# Designing a minibinder against HigA

A tryptophan sits on a helix of the bacterial addiction module antidote protein HigA, in a site that also includes a phenylalanine, several glutamates and the N-terminal loop.

Target sequence: MQPSHPGVFIREEVLDELGLSIARGAEILGVRRATLSDLVNEKAALSPEMALRIEKAFAISMETLLRMQAWYDTWTMRQHADEITVDRYVPT

Starting 67-residue minibinder: SKEKDKIAIIRYIYISLKKEGLITREEFEKELKKGPESAKKLLLEIIKEHPELPESMREGIEELKRQ

Co-folded model of the target and the binder:
Amino acid sequence: MQPSHPGVFIREEVLDELGLSIARGAEILGVRRATLSDLVNEKAALSPEMALRIEKAFAISMETLLRMQAWYDTWTMRQHADEITVDRYVPT
Amino acid sequence: SKEKDKIAIIRYIYISLKKEGLITREEFEKELKKGPESAKKLLLEIIKEHPELPESMREGIEELKRQ
Repeated sequence: MQPSHPGVFIREEVLDELGLSIARGAEILGVRRATLSDLVNEKAALSPEMALRIEKAFAISMETLLRMQAWYDTWTMRQHADEITVDRYVPT
Repeated sequence: SKEKDKIAIIRYIYISLKKEGLITREEFEKELKKGPESAKKLLLEIIKEHPELPESMREGIEELKRQ
């Protein structure tokens, strides 16, 4: 089972819970509407800069938000693990 | 804040379980109303019953216990 994209959390559990539109959320975060729209529609990853803006505005730590992105990315990459061959490094 | 961070992780995991049809918003909000620990306990029980769920999801909730 794939973890949800962090943008789904931001849309549903931050913006919707506070009654904020994407446009109003972008204004609060100091970003373009398109930038926030891409994030909440799962078209763009949660960046460290955006995570810091959300921390400042909504008091969810940047570390917590980036952990969500890490869980999502880790799951996604593990579905492709057999396609990537890299030997374990053995120190000399 | 630490309390907001805890609730954020709980809600993030809830969204993933809801998308799989394993919990409804009504069930989750009912438990969250009792407190974040009650909601966390519900999510942990669901994850325990579904070994097909990713290990990273279990680890995310288990790390909340140390906070």

All structures and outcomes here are computed predictions, not assay results. Target residues are marked "HigA" or "target"; all others are the binder's. Each trial edits the running best, initially the starting design, and edits carry forward only where stated.

## Helix 1 and the target's loops

Problem 1. Is histidine in place of Asp5, with serine in place of Lys19, predicted to give the better binder?

Solution. No, predicted far worse. Asp5 hydrogen-bonds to the backbone and side chain of HigA Ser61. His5 bonds to target Thr64 instead, and neighbouring bonds to the target's Phe58 and Ala59 backbone disappear, suggesting a lost anchor. Position 19 only grazes HigA either way.

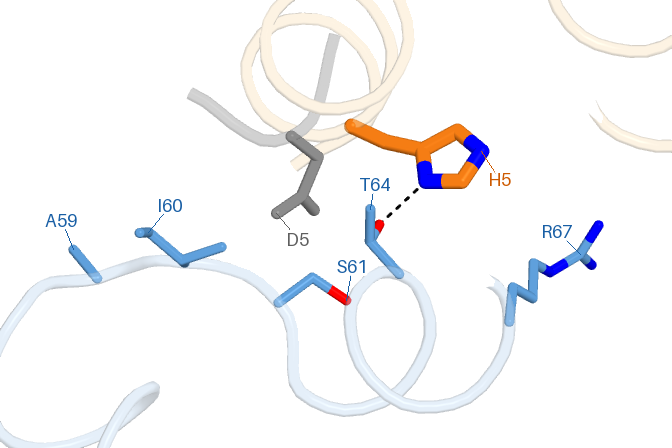
Histidine (orange) in place of Asp5 (gray), with target residues including Ser61 and Thr64 in blue. Here and below, any dashes link polar atoms that lie close in one sampled model; some don't hold up in repeat predictions, and the text doesn't count them.

Problem 2. Tag arginine in place of Tyr14, with asparagine in place of Ser56: better, worse or tie?

Solution. A predicted tie. Arg14 gains a salt bridge with HigA Glu13, and Asn56 meets target Trp75. Lost contacts at Ser1 and Ala8 may offset these gains.

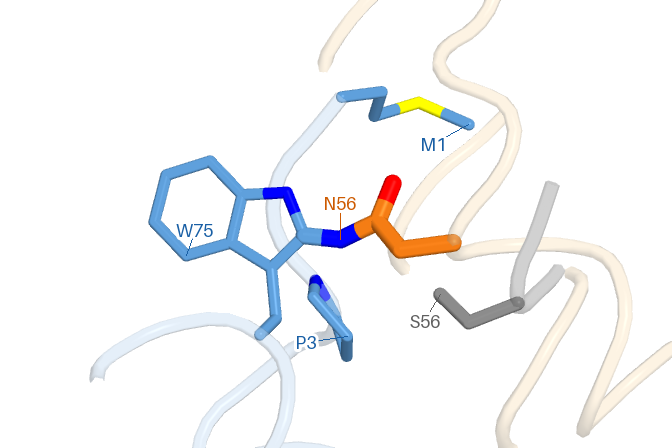
Asparagine in place of Ser56 near target Pro3 and Trp75, the old binder overlaid on the new pose.

Problem 3. Would you expect methionine in place of Tyr12, with lysine in place of Glu29, to destabilise the complex?

Solution. Yes, likely severely. Tyr12 lies against HigA Phe9, Met68 and Trp71, so losing its ring plausibly outweighs relieving Glu29's repulsion from target Glu17. The variant cannot be placed reliably, leaving its contacts unknown.

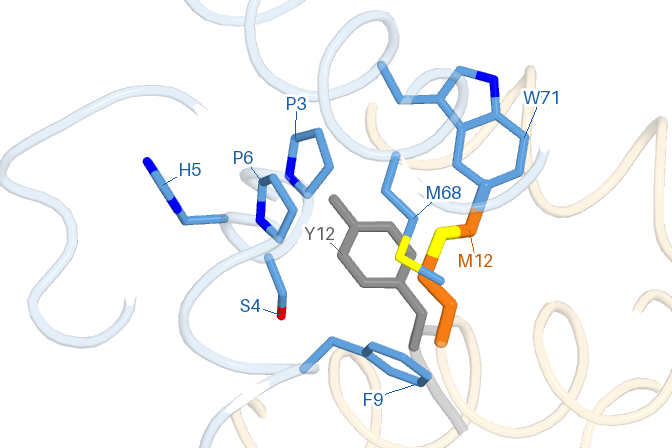
Methionine in place of Tyr12, with target Phe9, Met68 and Trp71.

Problem 4. Is glutamine in place of Ser16, with asparagine in place of Leu53, predicted to bind better?

Solution. No, predicted comparable. Position 16 trades a hydrogen bond to the HigA Ser4 backbone for packing against target Pro3, while position 53 largely releases target Met1. New contacts elsewhere may compensate.

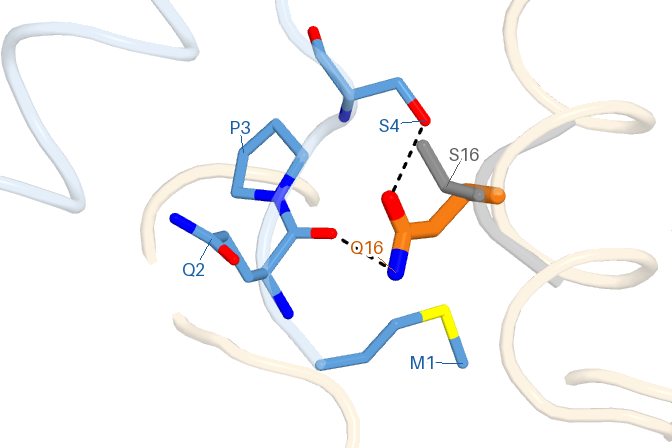
Glutamine in place of Ser16, with target Pro3 and Ser4.

## Helix 4 and its neighbours

Problem 5. Tag methionine in place of Pro54, with isoleucine in place of Ser56: better, worse or tie?

Solution. A computed tie. Met54 abandons proline's contacts with HigA Met1 and Trp75, but Ile56 picks up both, so the nonpolar packing seems simply to move.

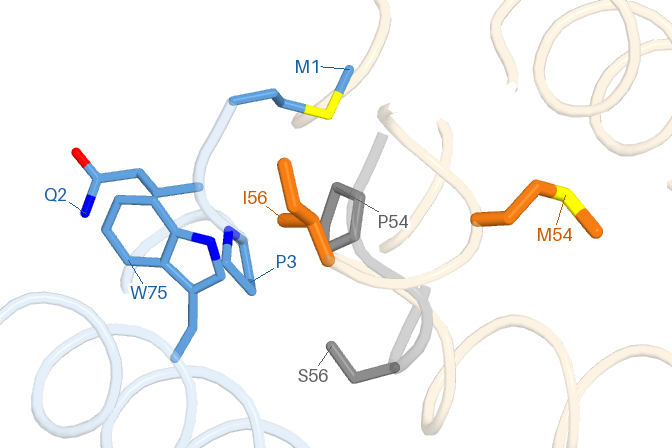
Isoleucine in place of Ser56 and methionine in place of Pro54 near target Met1 and Trp75, the old binder overlaid on the new pose.

Problem 6. Would you expect glycine in place of Ser16, with valine in place of Glu63, to destabilise the complex?

Solution. No, stability likely stays the same. Gly16 loses the bond to HigA Ser4, and Val63 replaces a salt bridge to target Arg67 with packing. Neither polar contact appears essential here.

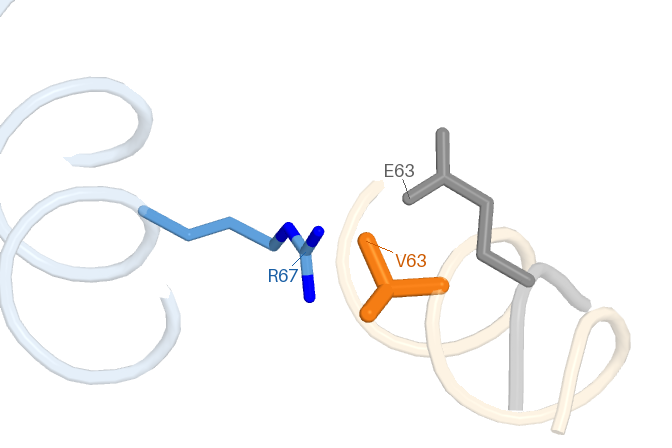
Valine in place of Glu63, with target Arg67.

Problem 7. Is tyrosine in place of Lys18, with valine in place of Glu63, predicted to bind better?

Solution. No, predicted worse. Salt bridges to HigA Glu12 and Arg67 both vanish, and Tyr18 finds no lasting partner. Since trial 6 tolerates Val63, losing lysine's charge is the likelier cause.

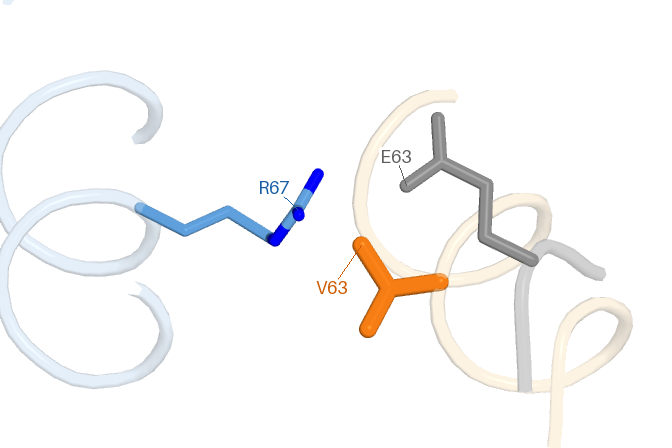
Valine in place of Glu63, beside target Arg67.

## The middle of helix 1 and its surroundings

Problem 8. Tag alanine in place of Lys4, with valine in place of Ile15: better, worse or tie?

Solution. A predicted tie. Ala4 drops the hydrogen bond to the HigA Phe58 backbone. The smaller Val15 leaves target Phe9 but keeps target Val8 and Glu13, which apparently suffices.

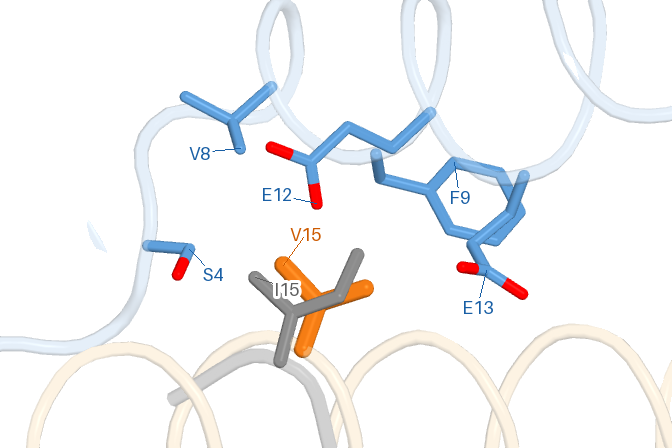
Valine in place of Ile15, with target Val8, Phe9 and Glu13.

Problem 9. Would you expect asparagine in place of Ser16, with alanine in place of Gly60, to destabilise the complex?

Solution. No, it is likely greatly stabilised, and both edits join the running best. Where serine bonds only to the backbone of HigA Ser4, asparagine's amide also reaches the side chain. Ala60 sets a methyl against target Trp71, which glycine hardly reaches, and may steady helix 4. Neither edit is tested alone.

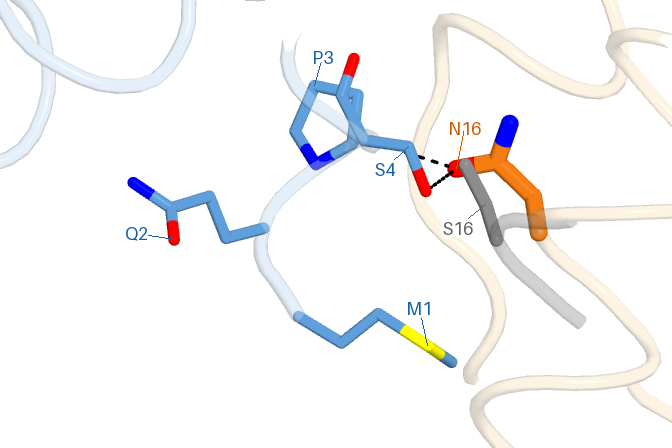
Asparagine in place of Ser16, with target Pro3 and Ser4.

Problem 10. Is glutamate in place of both Arg11 and Tyr14 predicted to bind better?

Solution. No, predicted comparable. Arg11's salt bridges to HigA Glu13 and Glu17 disappear, and both new carboxylates approach target Glu13. Repulsion should hurt, so the contacts do not explain this result.

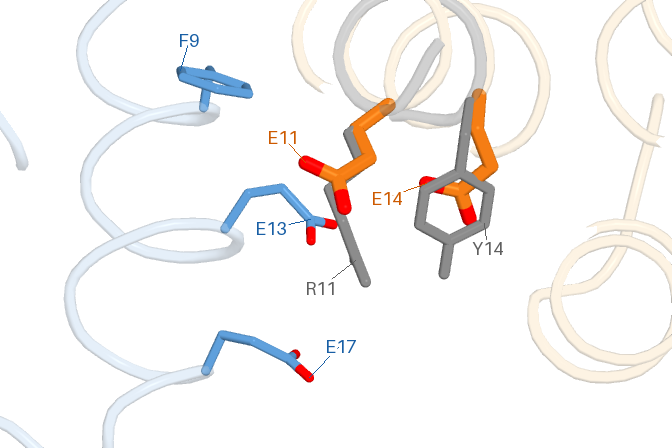
Glutamate in place of Arg11 and Tyr14, with target Phe9, Glu13 and Glu17.

## The two N-termini and nearby helices

Problem 11. Tag methionine in place of Ser1, with tyrosine in place of Leu53: better, worse or tie?

Solution. Worse, as modelled. The binder's first residue loses its backbone hydrogen bond with HigA Ala59, while Tyr53 retains leucine's contact with target Met1. Trial 2 loses that bond and ties, so it is probably only part of the explanation.

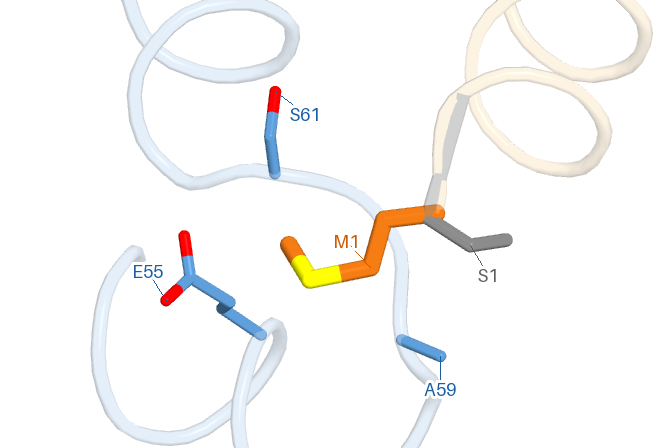
Methionine in place of Ser1, with target Ala59 and Ser61.

Problem 12. Would you expect histidine in place of both Tyr12 and Asn16 to destabilise the complex?

Solution. Yes, likely severely, and no dependable bound arrangement emerges. The smaller, more polar ring may suit HigA Phe9, Met68 and Trp71 poorly, although removing Asn16, which bonds to target Ser4, could also matter.

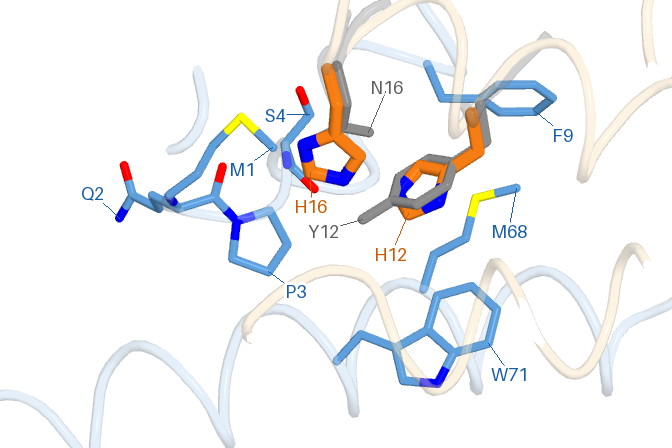
Histidine in place of Tyr12 and Asn16, with target Ser4, Phe9 and Trp71.

Problem 13. Is isoleucine in place of Lys4, with alanine in place of Ser56, predicted to bind better?

Solution. No, predicted comparable. Ile4 keeps contact with HigA Ala59 and adds target Ile60, while position 56 shifts from target Trp71 to target Pro3, apparently an even exchange overall.

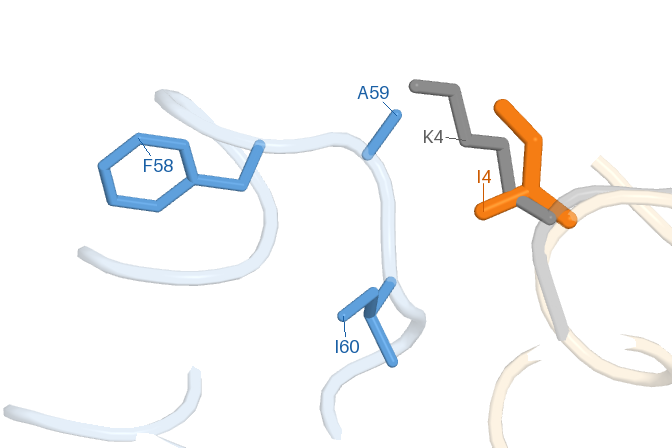
Isoleucine in place of Lys4, with target Phe58, Ala59 and Ile60.

## The acidic patch and the adjoining loop

Problem 14. Tag phenylalanine in place of Tyr14, with valine in place of Ile15: better, worse or tie?

Solution. Predicted better, and both edits carry forward. Both positions still touch HigA Glu13, while Val15 gives up target Ser4, Val8 and Phe9. Asn16 and Pro54 gain packing against the target's N-terminal loop, perhaps reflecting better seating, but no contact clearly explains the gain.

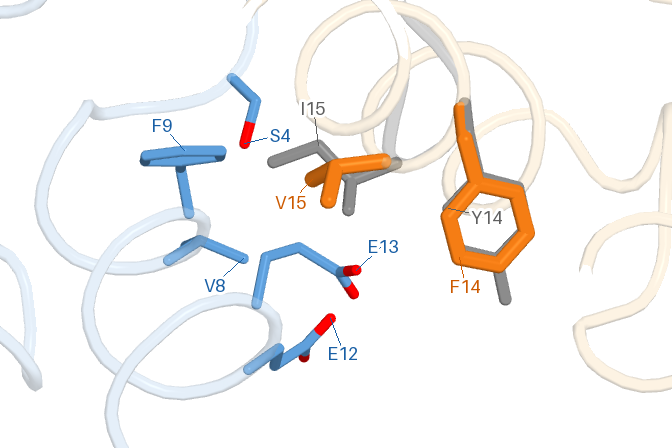
Valine in place of Ile15 and phenylalanine in place of Tyr14, with target Phe9 and Glu13.

Problem 15. Would you expect alanine in place of Lys4, with serine in place of Asn16, to destabilise the complex?

Solution. Yes, likely by a wide margin. Ser16 keeps the backbone bond to HigA Ser4 but loses the packing, Lys19 loses its bond to target Gln2, and Ala4 scarcely reaches target Ala59. Trial 8 tolerates Ala4, so suspicion falls on position 16.

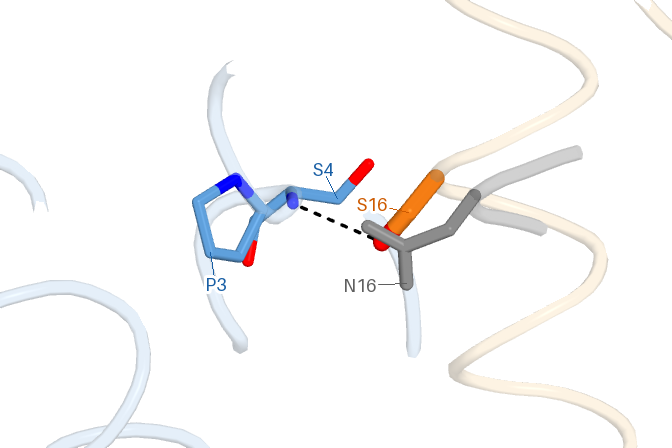
Serine in place of Asn16, with target Pro3 and Ser4.

Problem 16. Is serine in place of Phe14, with aspartate in place of Glu20, predicted to bind better?

Solution. No, predicted worse. Ser14 loses the ring's contact with HigA Glu13, whereas Asp20 still touches target Met1. Lost bulk at position 14 is a plausible cause.

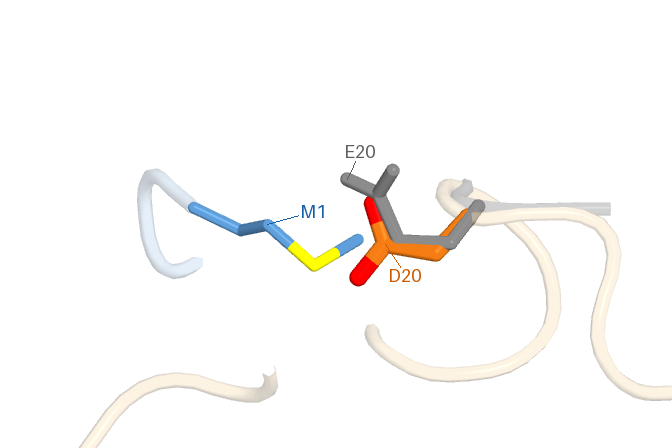
Aspartate in place of Glu20, with target Met1.

## Around the target's Trp71

Problem 17. Tag alanine in place of Ser56, with valine in place of Ile61: better, worse or tie?

Solution. Computed to be better, and both edits are kept. Ala56 retains HigA Trp71 and adds target Pro3, nonpolar rings that suit a methyl. Position 61 makes no persistent target contact before or after, but could alter the binder's internal packing. Ala56 also appears in the tied trial 13, so credit remains uncertain.

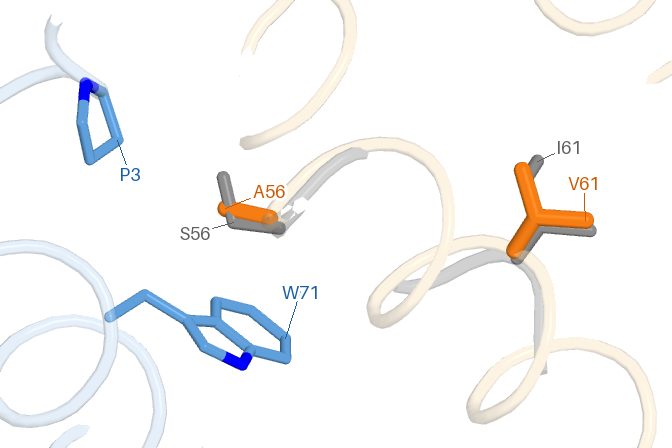
Alanine in place of Ser56 and valine in place of Ile61, with target Pro3 and Trp71.

Problem 18. Would you expect phenylalanine in place of Tyr12, with tryptophan in place of Glu20, to destabilise the complex?

Solution. No, stability likely stays the same. Phe12 preserves packing with HigA Phe9, Met68 and Trp71, suggesting that the ring matters more than the hydroxyl. Trp20 adds packing and a backbone hydrogen bond at target Gln2 without evident benefit.

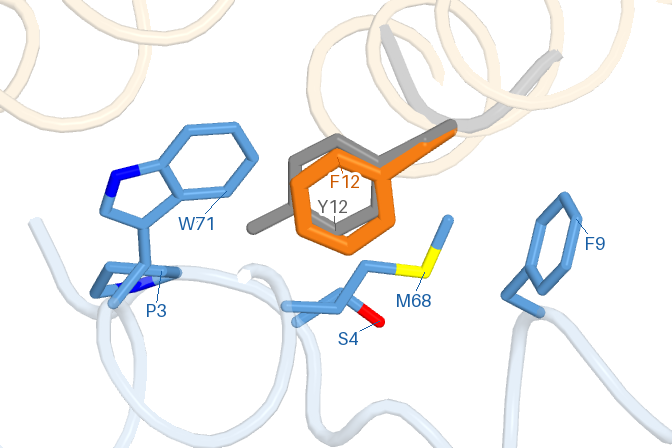
Phenylalanine in place of Tyr12, with target Phe9, Met68 and Trp71.

## The whole interface

The overall best comes from trial 17. It carries Phe14, Val15, Asn16, Ala56, Ala60 and Val61, and is predicted to bind far better than the start.

Final sequence: SKEKDKIAIIRYIFVNLKKEGLITREEFEKELKKGPESAKKLLLEIIKEHPELPEAMREAVEELKRQ

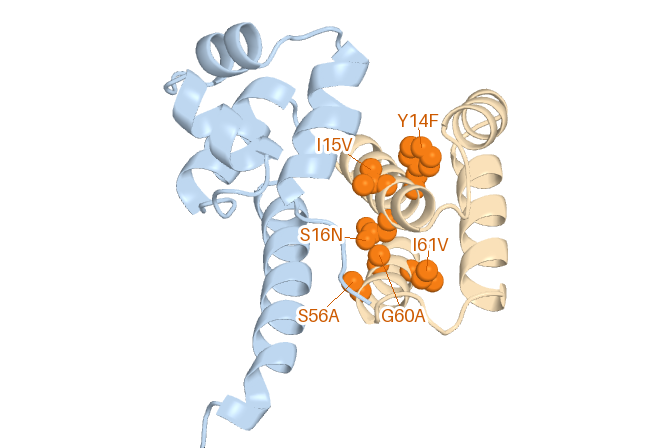
The final complex, with the target pale blue, the binder pale orange and changed side chains as orange spheres.

The predictions favor tyrosine or phenylalanine at position 12 against HigA's hydrophobic patch, Asn16 against target Ser4, Asp5 bonded to target Ser61, and Lys18 paired with target Glu12. They also favor alanines at 56 and 60 beside target Trp71, and Phe14 with Val15 beside target Glu13. Positions 4, 11 and 63 appear more forgiving.

Because every edit comes paired, these assignments are inferences. With that caution, the predictions argue against methionine or histidine at 12, histidine at 5, tyrosine at 18, serine at 14, a return to serine at 16, and methionine at 1 combined with tyrosine at 53.